A tyrosine at the end of a helix marks this site on the target, a DUF7008 domain-containing protein from Actinomycetes. Near it lie aliphatic side chains, aspartates and a loop tryptophan. The binder is a helical minibinder of 70 residues.

Target sequence: MIALQEELDWQVYRLYDLLADELTAPAEVVPELKLGERAFEIVLARRIAAGEAESEWFVRHRSTPITELPEHWPAEYRAVVEKRIAVIESNRSLALIERPECKRRWSTEG

Starting binder: HLSQEEKVELAERLLYMYWRLIRKANPNLSLKELKKKFDAVQKEVEKEFGVKISKAKQAMLFIMAIRASQ

Structure prediction before any mutation:
Amino acid sequence: MIALQEELDWQVYRLYDLLADELTAPAEVVPELKLGERAFEIVLARRIAAGEAESEWFVRHRSTPITELPEHWPAEYRAVVEKRIAVIESNRSLALIERPECKRRWSTEG
Amino acid sequence: HLSQEEKVELAERLLYMYWRLIRKANPNLSLKELKKKFDAVQKEVEKEFGVKISKAKQAMLFIMAIRASQ
């Protein structure tokens, strides 16, 4: 569920030309994701760990912050997520959309 | 008289409402075909309110409408 919604969001970003390249993964390599494992959550967790941000996101959602991609993810999926992280960090439009403030209103995970 | 910012906000809320209804009525359309229907309504709303909605905002409203109609 979480993983499929993540793939949908990134399809829409390409559909609206916010990305130059498609950043989605084939369905057969998409793993099940836990709360805290979406690309924006990893970026947020890394920033908190570096002392560059503060957020109650993980406490409020009772989710576990991770800063490294789980080793059990298929290699192709890990490569896609690394590119998503890089885009969130470098693309102004995506940095504004892939933020806790925007994701909170969507509340797809509860 | 509404400010330009107020017109944009109202247009966005109206567009979101229409897009939710369209998605609900068309649960099996591909994202590309759904966007065609969304774009048609957006052109009319933008014309009615005299505004332009950015691509980033359109993407956000699209995602929100899809999730809200689940």

The binder's third helix runs across target Tyr16, Val12 and Trp106, with salt bridges from binder Lys55 to target Asp17 and from binder Arg67 to target Asp9. Its second helix adds Leu31 and Lys35 alongside. All structures and outcomes here come from computation, not experiment. Each candidate is compared with the template, the best design so far. Replaced residues are always the binder's, and those they touch are the target's.

The first candidate changes Ala56 to Val in the third helix, where alanine only grazes target Leu18 and Ile97. It is predicted to bind better and becomes the template. Valine packs against Ser93 and Ile97, so its extra methyl groups probably fill space that alanine leaves open.

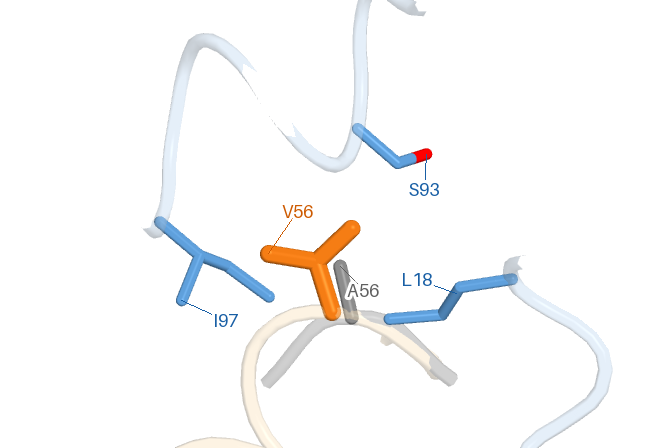
Ala56 to Val near target Leu18, Ser93 and Ile97, with the old side chain gray, the new one orange and target residues blue. In every panel, a dashed line is a polar contact in that particular model; the description keeps to bonds found in a majority of the models.

Next come Leu31 to Glu, Gln58 to Met, Phe62 to Tyr and Gln70 to Arg. Leu31 rests on target Leu8 and Gln11, Gln58 on Tyr16, and Phe62 on Val12, Leu15 and Tyr16, while Gln70 brushes Gln5. The set is computed to be unfavorable. Met58 and Tyr62 keep the same partners, but Glu31 and Arg70 make only glancing contact, and binder Ile66 leaves Leu8. Thinner cover of that leucine may be the cost.

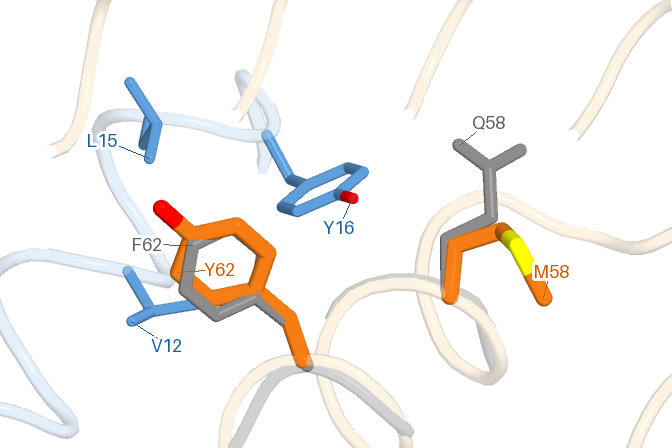
Phe62 to Tyr and Gln58 to Met beside target Val12, Leu15 and Tyr16.

Lys35 to Glu reverses the charge of a side chain lying across target Leu15 and Tyr16. Predicted binding is worse. Glutamate touches the same residues, so the contacts do not explain the loss.

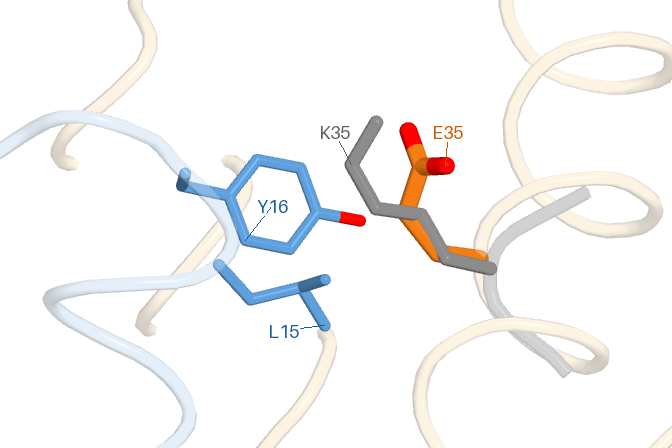
Lys35 to Glu beside target Leu15 and Tyr16.

Another candidate combines Trp19 to Arg, Lys35 to Trp, Phe62 to His and Ala68 to Leu. Trp19, in the first helix, skims target Tyr16, Lys35 and Phe62 share Leu15 and Tyr16, and Ala68 has no steady partner. The combination is computed to be unfavorable. His62 hydrogen-bonds to Tyr16 and Leu68 reaches Glu109 and Gly110, but His62 misses Leu15 and binder Ile66 loses Leu8. The new contacts apparently fail to offset the costs.

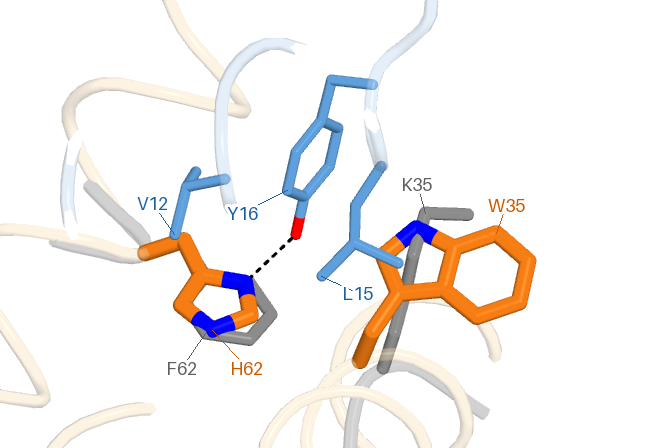
Phe62 to His and Lys35 to Trp near target Val12, Leu15 and Tyr16.

Lys35 to Arg, Gln58 to Glu and Ile66 to Asn alter two neighbors of target Tyr16 and a residue packed against Leu8. This candidate is predicted to bind worse. Arg35 adds a hydrogen bond to the Leu15 backbone and Glu58 stays on Tyr16, while Asn66 hardly reaches Leu8. The cost cannot be assigned to one replacement.

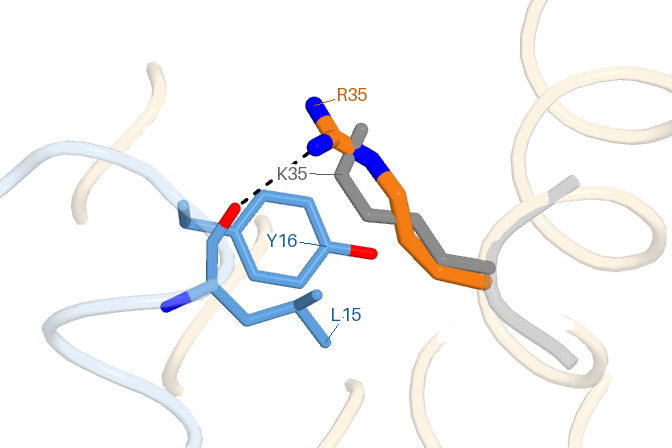
Lys35 to Arg beside target Leu15 and Tyr16.

Leu31 to Asp comes with Ile63 to Leu and Arg67 to Lys. Leu31 covers target Leu8 and Gln11, Ile63 sits among Asp9, Val12, Tyr13 and Trp106, and Arg67 pairs with Asp9 while touching Gln5 and Trp106. The computed effect is about neutral, and the template stays. Asp31 hydrogen-bonds to Gln11, Leu63 trades Tyr13 for Leu8, and Lys67 keeps the salt bridge and hydrogen-bonds to Gln5. Gains and losses may cancel.

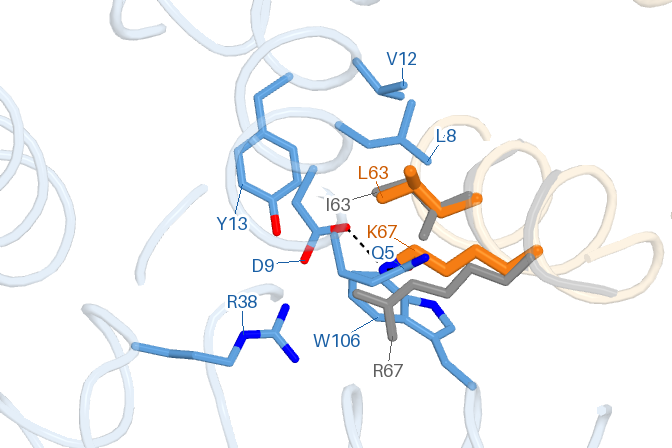
Arg67 to Lys and Ile63 to Leu among target Gln5, Leu8, Asp9, Val12, Tyr13 and Trp106.

The next replacements are Leu31 to His, Lys57 to His, Gln58 to His and Phe62 to Arg. Lys57 lies near the like charge of target Arg105, and the others cover the stretch from Leu8 to Tyr16. Predicted binding is far worse, and no reliable complex emerges. Polar groups over this largely nonpolar face are a possible cause.

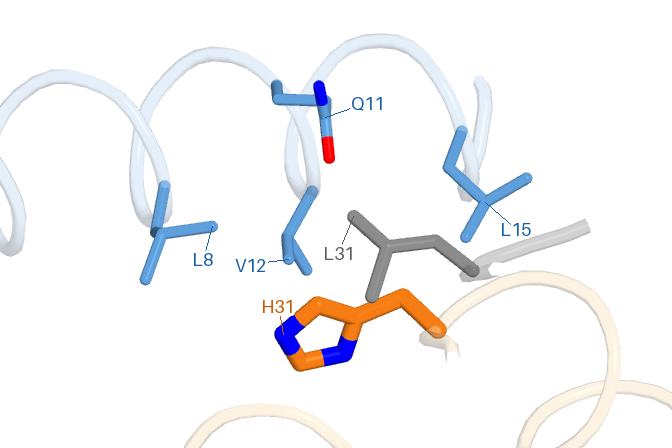
Leu31 to His near target Leu8, Gln11, Val12 and Leu15.

Asp39 to Gly removes a second-helix side chain that brushes target Tyr16, while Ile63 to Phe and Met64 to Arg change two residues touching Trp106. The result is computed to be strongly unfavorable, with the binder's placement uncertain. Phenylalanine may crowd position 63, though the added charge or a glycine-loosened helix could also matter.

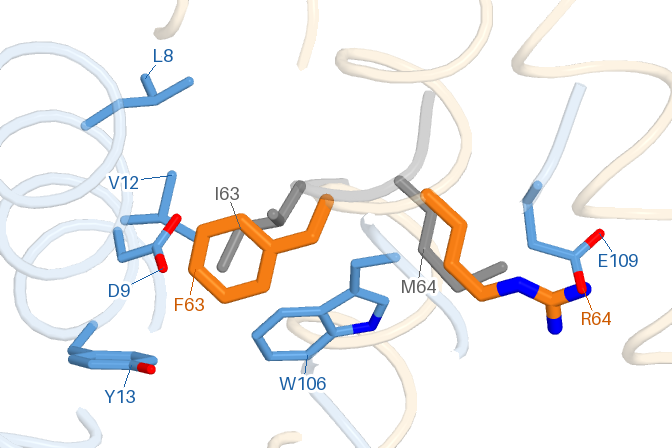
Ile63 to Phe and Met64 to Arg near target Asp9, Val12, Tyr13 and Trp106.

Lys35 to Trp, now alone, replaces the lysine over target Leu15 and Tyr16. It is predicted to bind worse. Tryptophan keeps those partners, but binder Phe62 loses Leu15 as binder Leu31 picks it up, a shuffle that does not clearly explain the result.

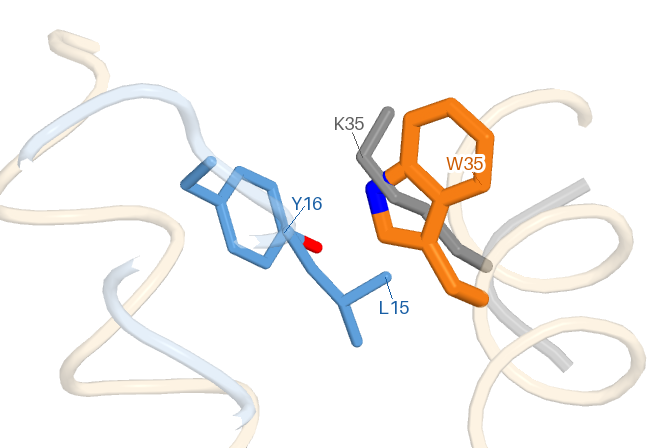
Lys35 to Trp beside target Leu15 and Tyr16.

Phe62 to His, also alone, swaps the ring on target Val12, Leu15 and Tyr16. Predicted binding is essentially unchanged, and the replacement is not kept. Histidine gives up Leu15 but hydrogen-bonds to Tyr16, plausibly an even trade.

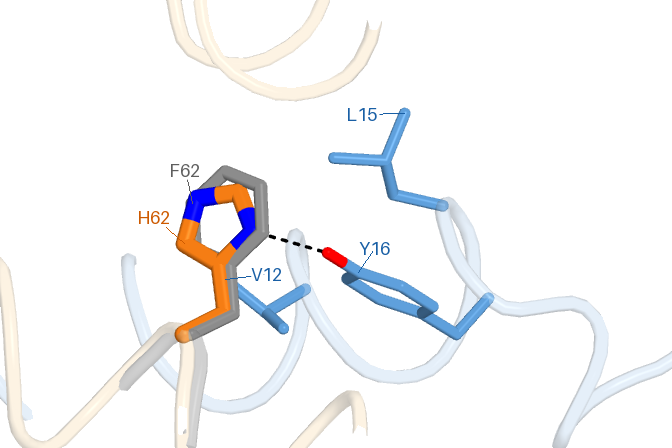
Phe62 to His beside target Val12, Leu15 and Tyr16.

Along the third helix, a candidate makes Lys57 to Tyr, Ile63 to Trp, Ile66 to Val and Arg67 to Leu. The old residues lie by target Arg105, Val12, Leu8 and Asp9, respectively. It is predicted to bind far worse, and no dependable binding mode is found. An oversized ring at 63 and the loss of a polar partner for Asp9 are both suspects.

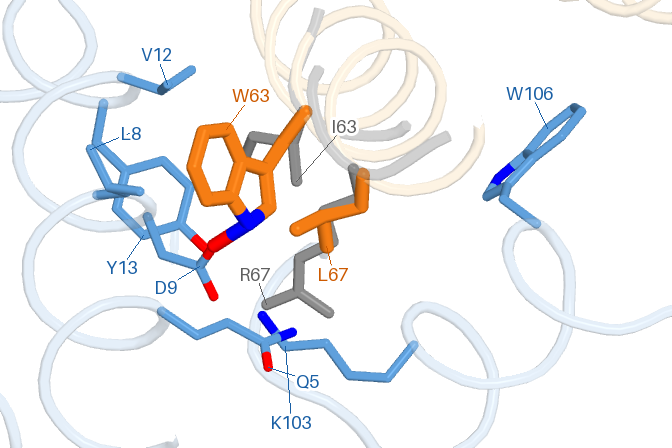
Ile63 to Trp and Arg67 to Leu near target Gln5, Asp9, Val12, Tyr13 and Trp106.

Leu31 to Tyr, Val56 to Ile, Ala59 to Met and Gln70 to Glu go in together. Leu31 meets target Leu8 and Gln11, Val56 meets Ser93 and Ile97, Ala59 sits against Tyr16, and Gln70 grazes Gln5. The change is computed to be unfavorable. Met59 spreads onto Val12, Tyr13, Leu18 and Ile97, yet Ile56 shifts to Leu18, and binder Met60, Ile63 and Arg67 lose Ile97, Tyr13 and Trp106, respectively. The added bulk may displace the helix.

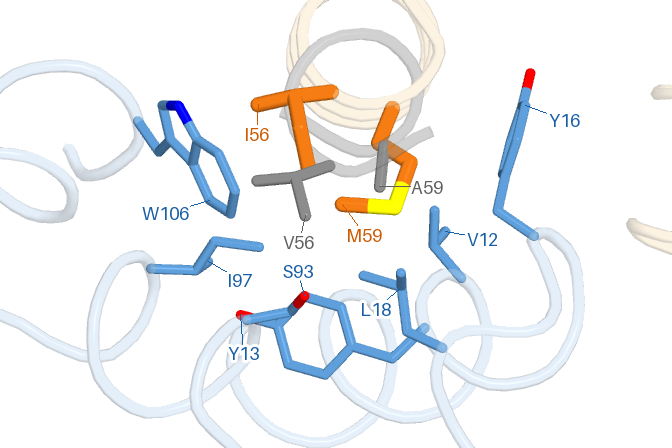
Ala59 to Met and Val56 to Ile among target Val12, Tyr13, Tyr16, Leu18, Ser93 and Ile97.

Arg20 to Leu, away from the interface, accompanies Ile63 to Val and Arg67 to Ile, where both old residues touch target Asp9 and Trp106. Predicted binding is much worse. Val63 retains only Asp9 and Val12, and Ile67 only Gln5. Losing the salt bridge along with packing on Tyr13 and Trp106 is the likely reason.

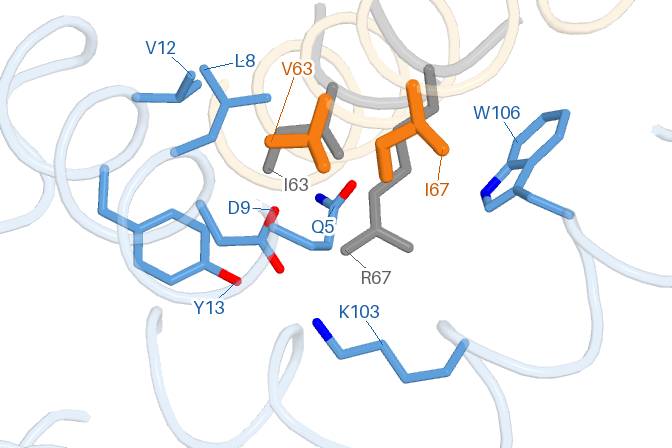
Ile63 to Val and Arg67 to Ile near target Gln5, Asp9, Val12, Tyr13 and Trp106.

Met60 to Gln puts an amide where methionine contacts target Ile97, Cys102 and Trp106. The computed outcome is much the same, so the template stands. Glutamine holds only Ile97, suggesting that the other contacts contribute little here.

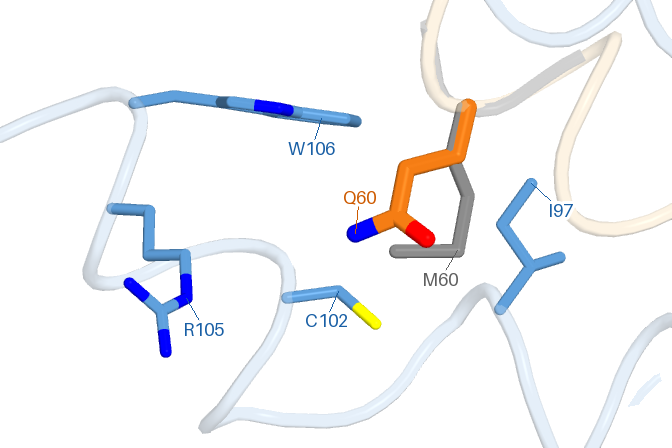
Met60 to Gln near target Ile97, Cys102, Arg105 and Trp106.

Ala59 to Gln lengthens the side chain tucked against target Tyr16. It is computed to be highly unfavorable, and the complex can no longer be modelled with confidence. A larger, polar group probably fits poorly in this snug, mostly nonpolar spot.

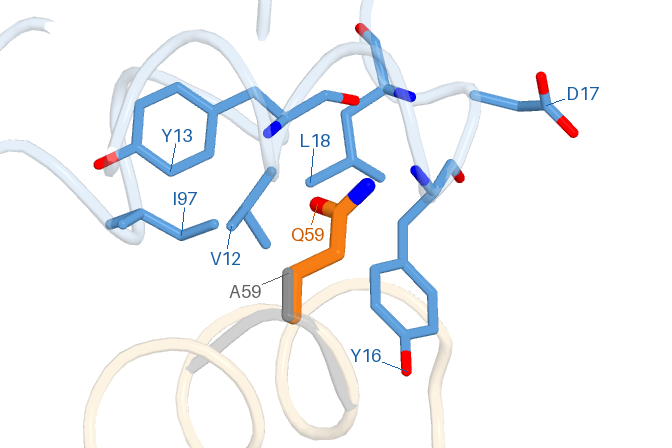
Ala59 to Gln, laid onto the earlier design's pose, near target Val12, Tyr13, Tyr16, Leu18 and Ile97.

Lys35 to Leu offers target Leu15 and Tyr16 a purely aliphatic neighbor. The candidate is predicted to bind worse, though both contacts remain. Since glutamate and tryptophan also fall short, lysine's flexible reach or positive charge may matter.

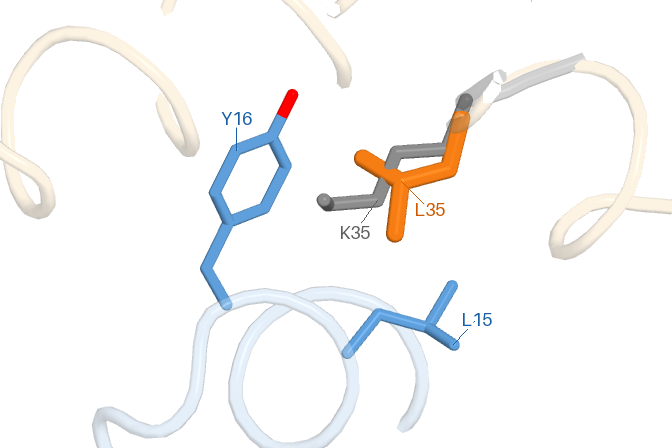
Lys35 to Leu beside target Leu15 and Tyr16.

Lys35 to Leu returns with Arg20 to Lys, off the interface, and Val56 to Ser, where valine touches target Ser93 and Ile97. Together they are computed to be unfavorable. Ser56 keeps only Ile97, but the leucine is already costly alone, so serine's share is unclear.

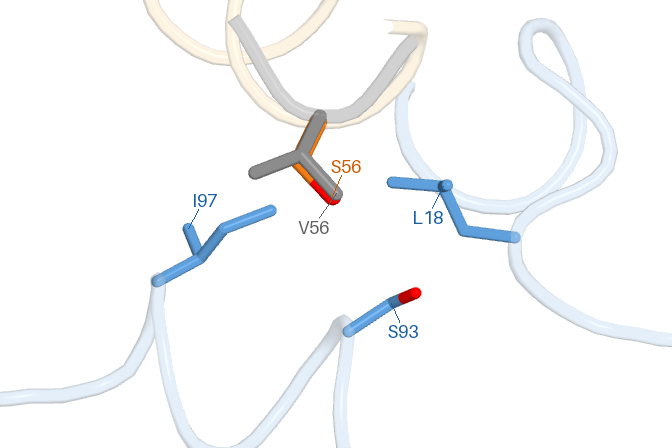
Val56 to Ser near target Leu18, Ser93 and Ile97.

Another set comprises His1 to Asn, Glu12 to Pro, Ala65 to Val and Ile66 to Leu. Only Ile66 has a steady partner, target Leu8. This candidate is predicted to bind better, and all four replacements enter the template. Leu66 still packs on Leu8 and the rest stay clear of the target, so the contacts leave the gain unexplained.

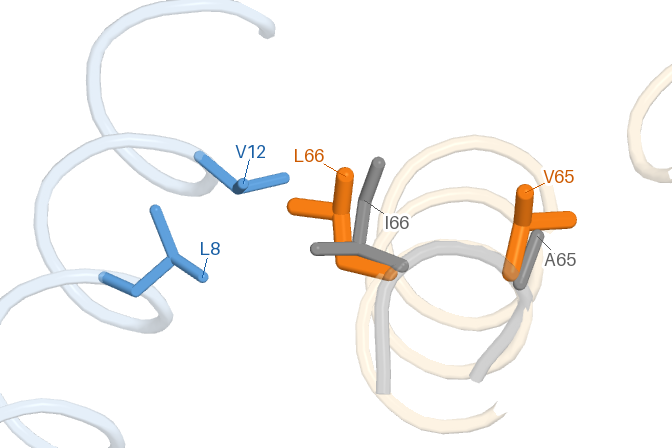
Ile66 to Leu and Ala65 to Val near target Leu8 and Val12.

Phe62 to His now joins Leu66 to Gly and Arg67 to Trp. Phe62 covers target Val12, Leu15 and Tyr16, Leu66 touches Leu8, and Arg67 bridges to Asp9, close to positively charged Lys103. The set is computed to be favorable and is carried forward. Trp67 packs on Ile2, Gln5, Asp9 and Arg38 and hydrogen-bonds to Asp9, while His62 bonds to Tyr16 and Gly66 just brushes Gln5. Binder Leu31 gains Val12, and binder Val56 gains Leu96. The indole may satisfy Asp9 without charge repulsion, perhaps in room left by glycine, but neither replacement is tested alone.

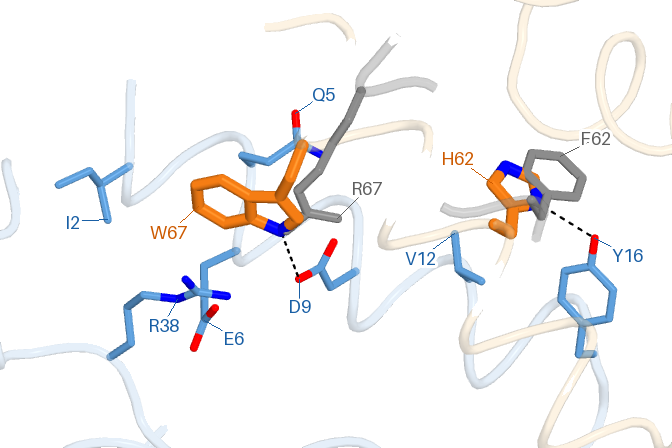
Arg67 to Trp and Phe62 to His among target Ile2, Gln5, Asp9, Val12, Tyr16 and Arg38.

That candidate is the best overall, predicted to bind far better than the start and modelled with a confident interface. It carries Asn1, Pro12, Val56, His62, Val65, Gly66 and Trp67.

Final binder: NLSQEEKVELAPRLLYMYWRLIRKANPNLSLKELKKKFDAVQKEVEKEFGVKISKVKQAMLHIMVGWASQ

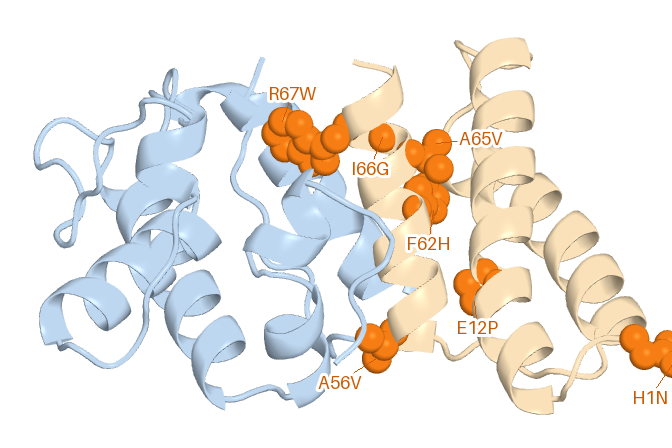
The final complex, with the target pale blue, the binder pale orange and side chains that differ from the start as orange spheres.

For this target, the predictions favor a helix with small alanine at 59 against target Tyr16, valine at 56 by Ser93 and Ile97, and a medium aliphatic side chain at 63 over Val12. Position 62 accepts phenylalanine or histidine. At 67 they favor a hydrogen-bond donor for target Asp9, with tryptophan in the best design. Lysine is preferred at 35, while Leu31, Lys55 and Met64 complete the binder's face and position 60 tolerates glutamine. They disfavor glutamine at 59 and glutamate, leucine or tryptophan at 35. Aromatic rings at 63 and aliphatic residues at 67 also look best avoided, though that evidence comes only from combined replacements.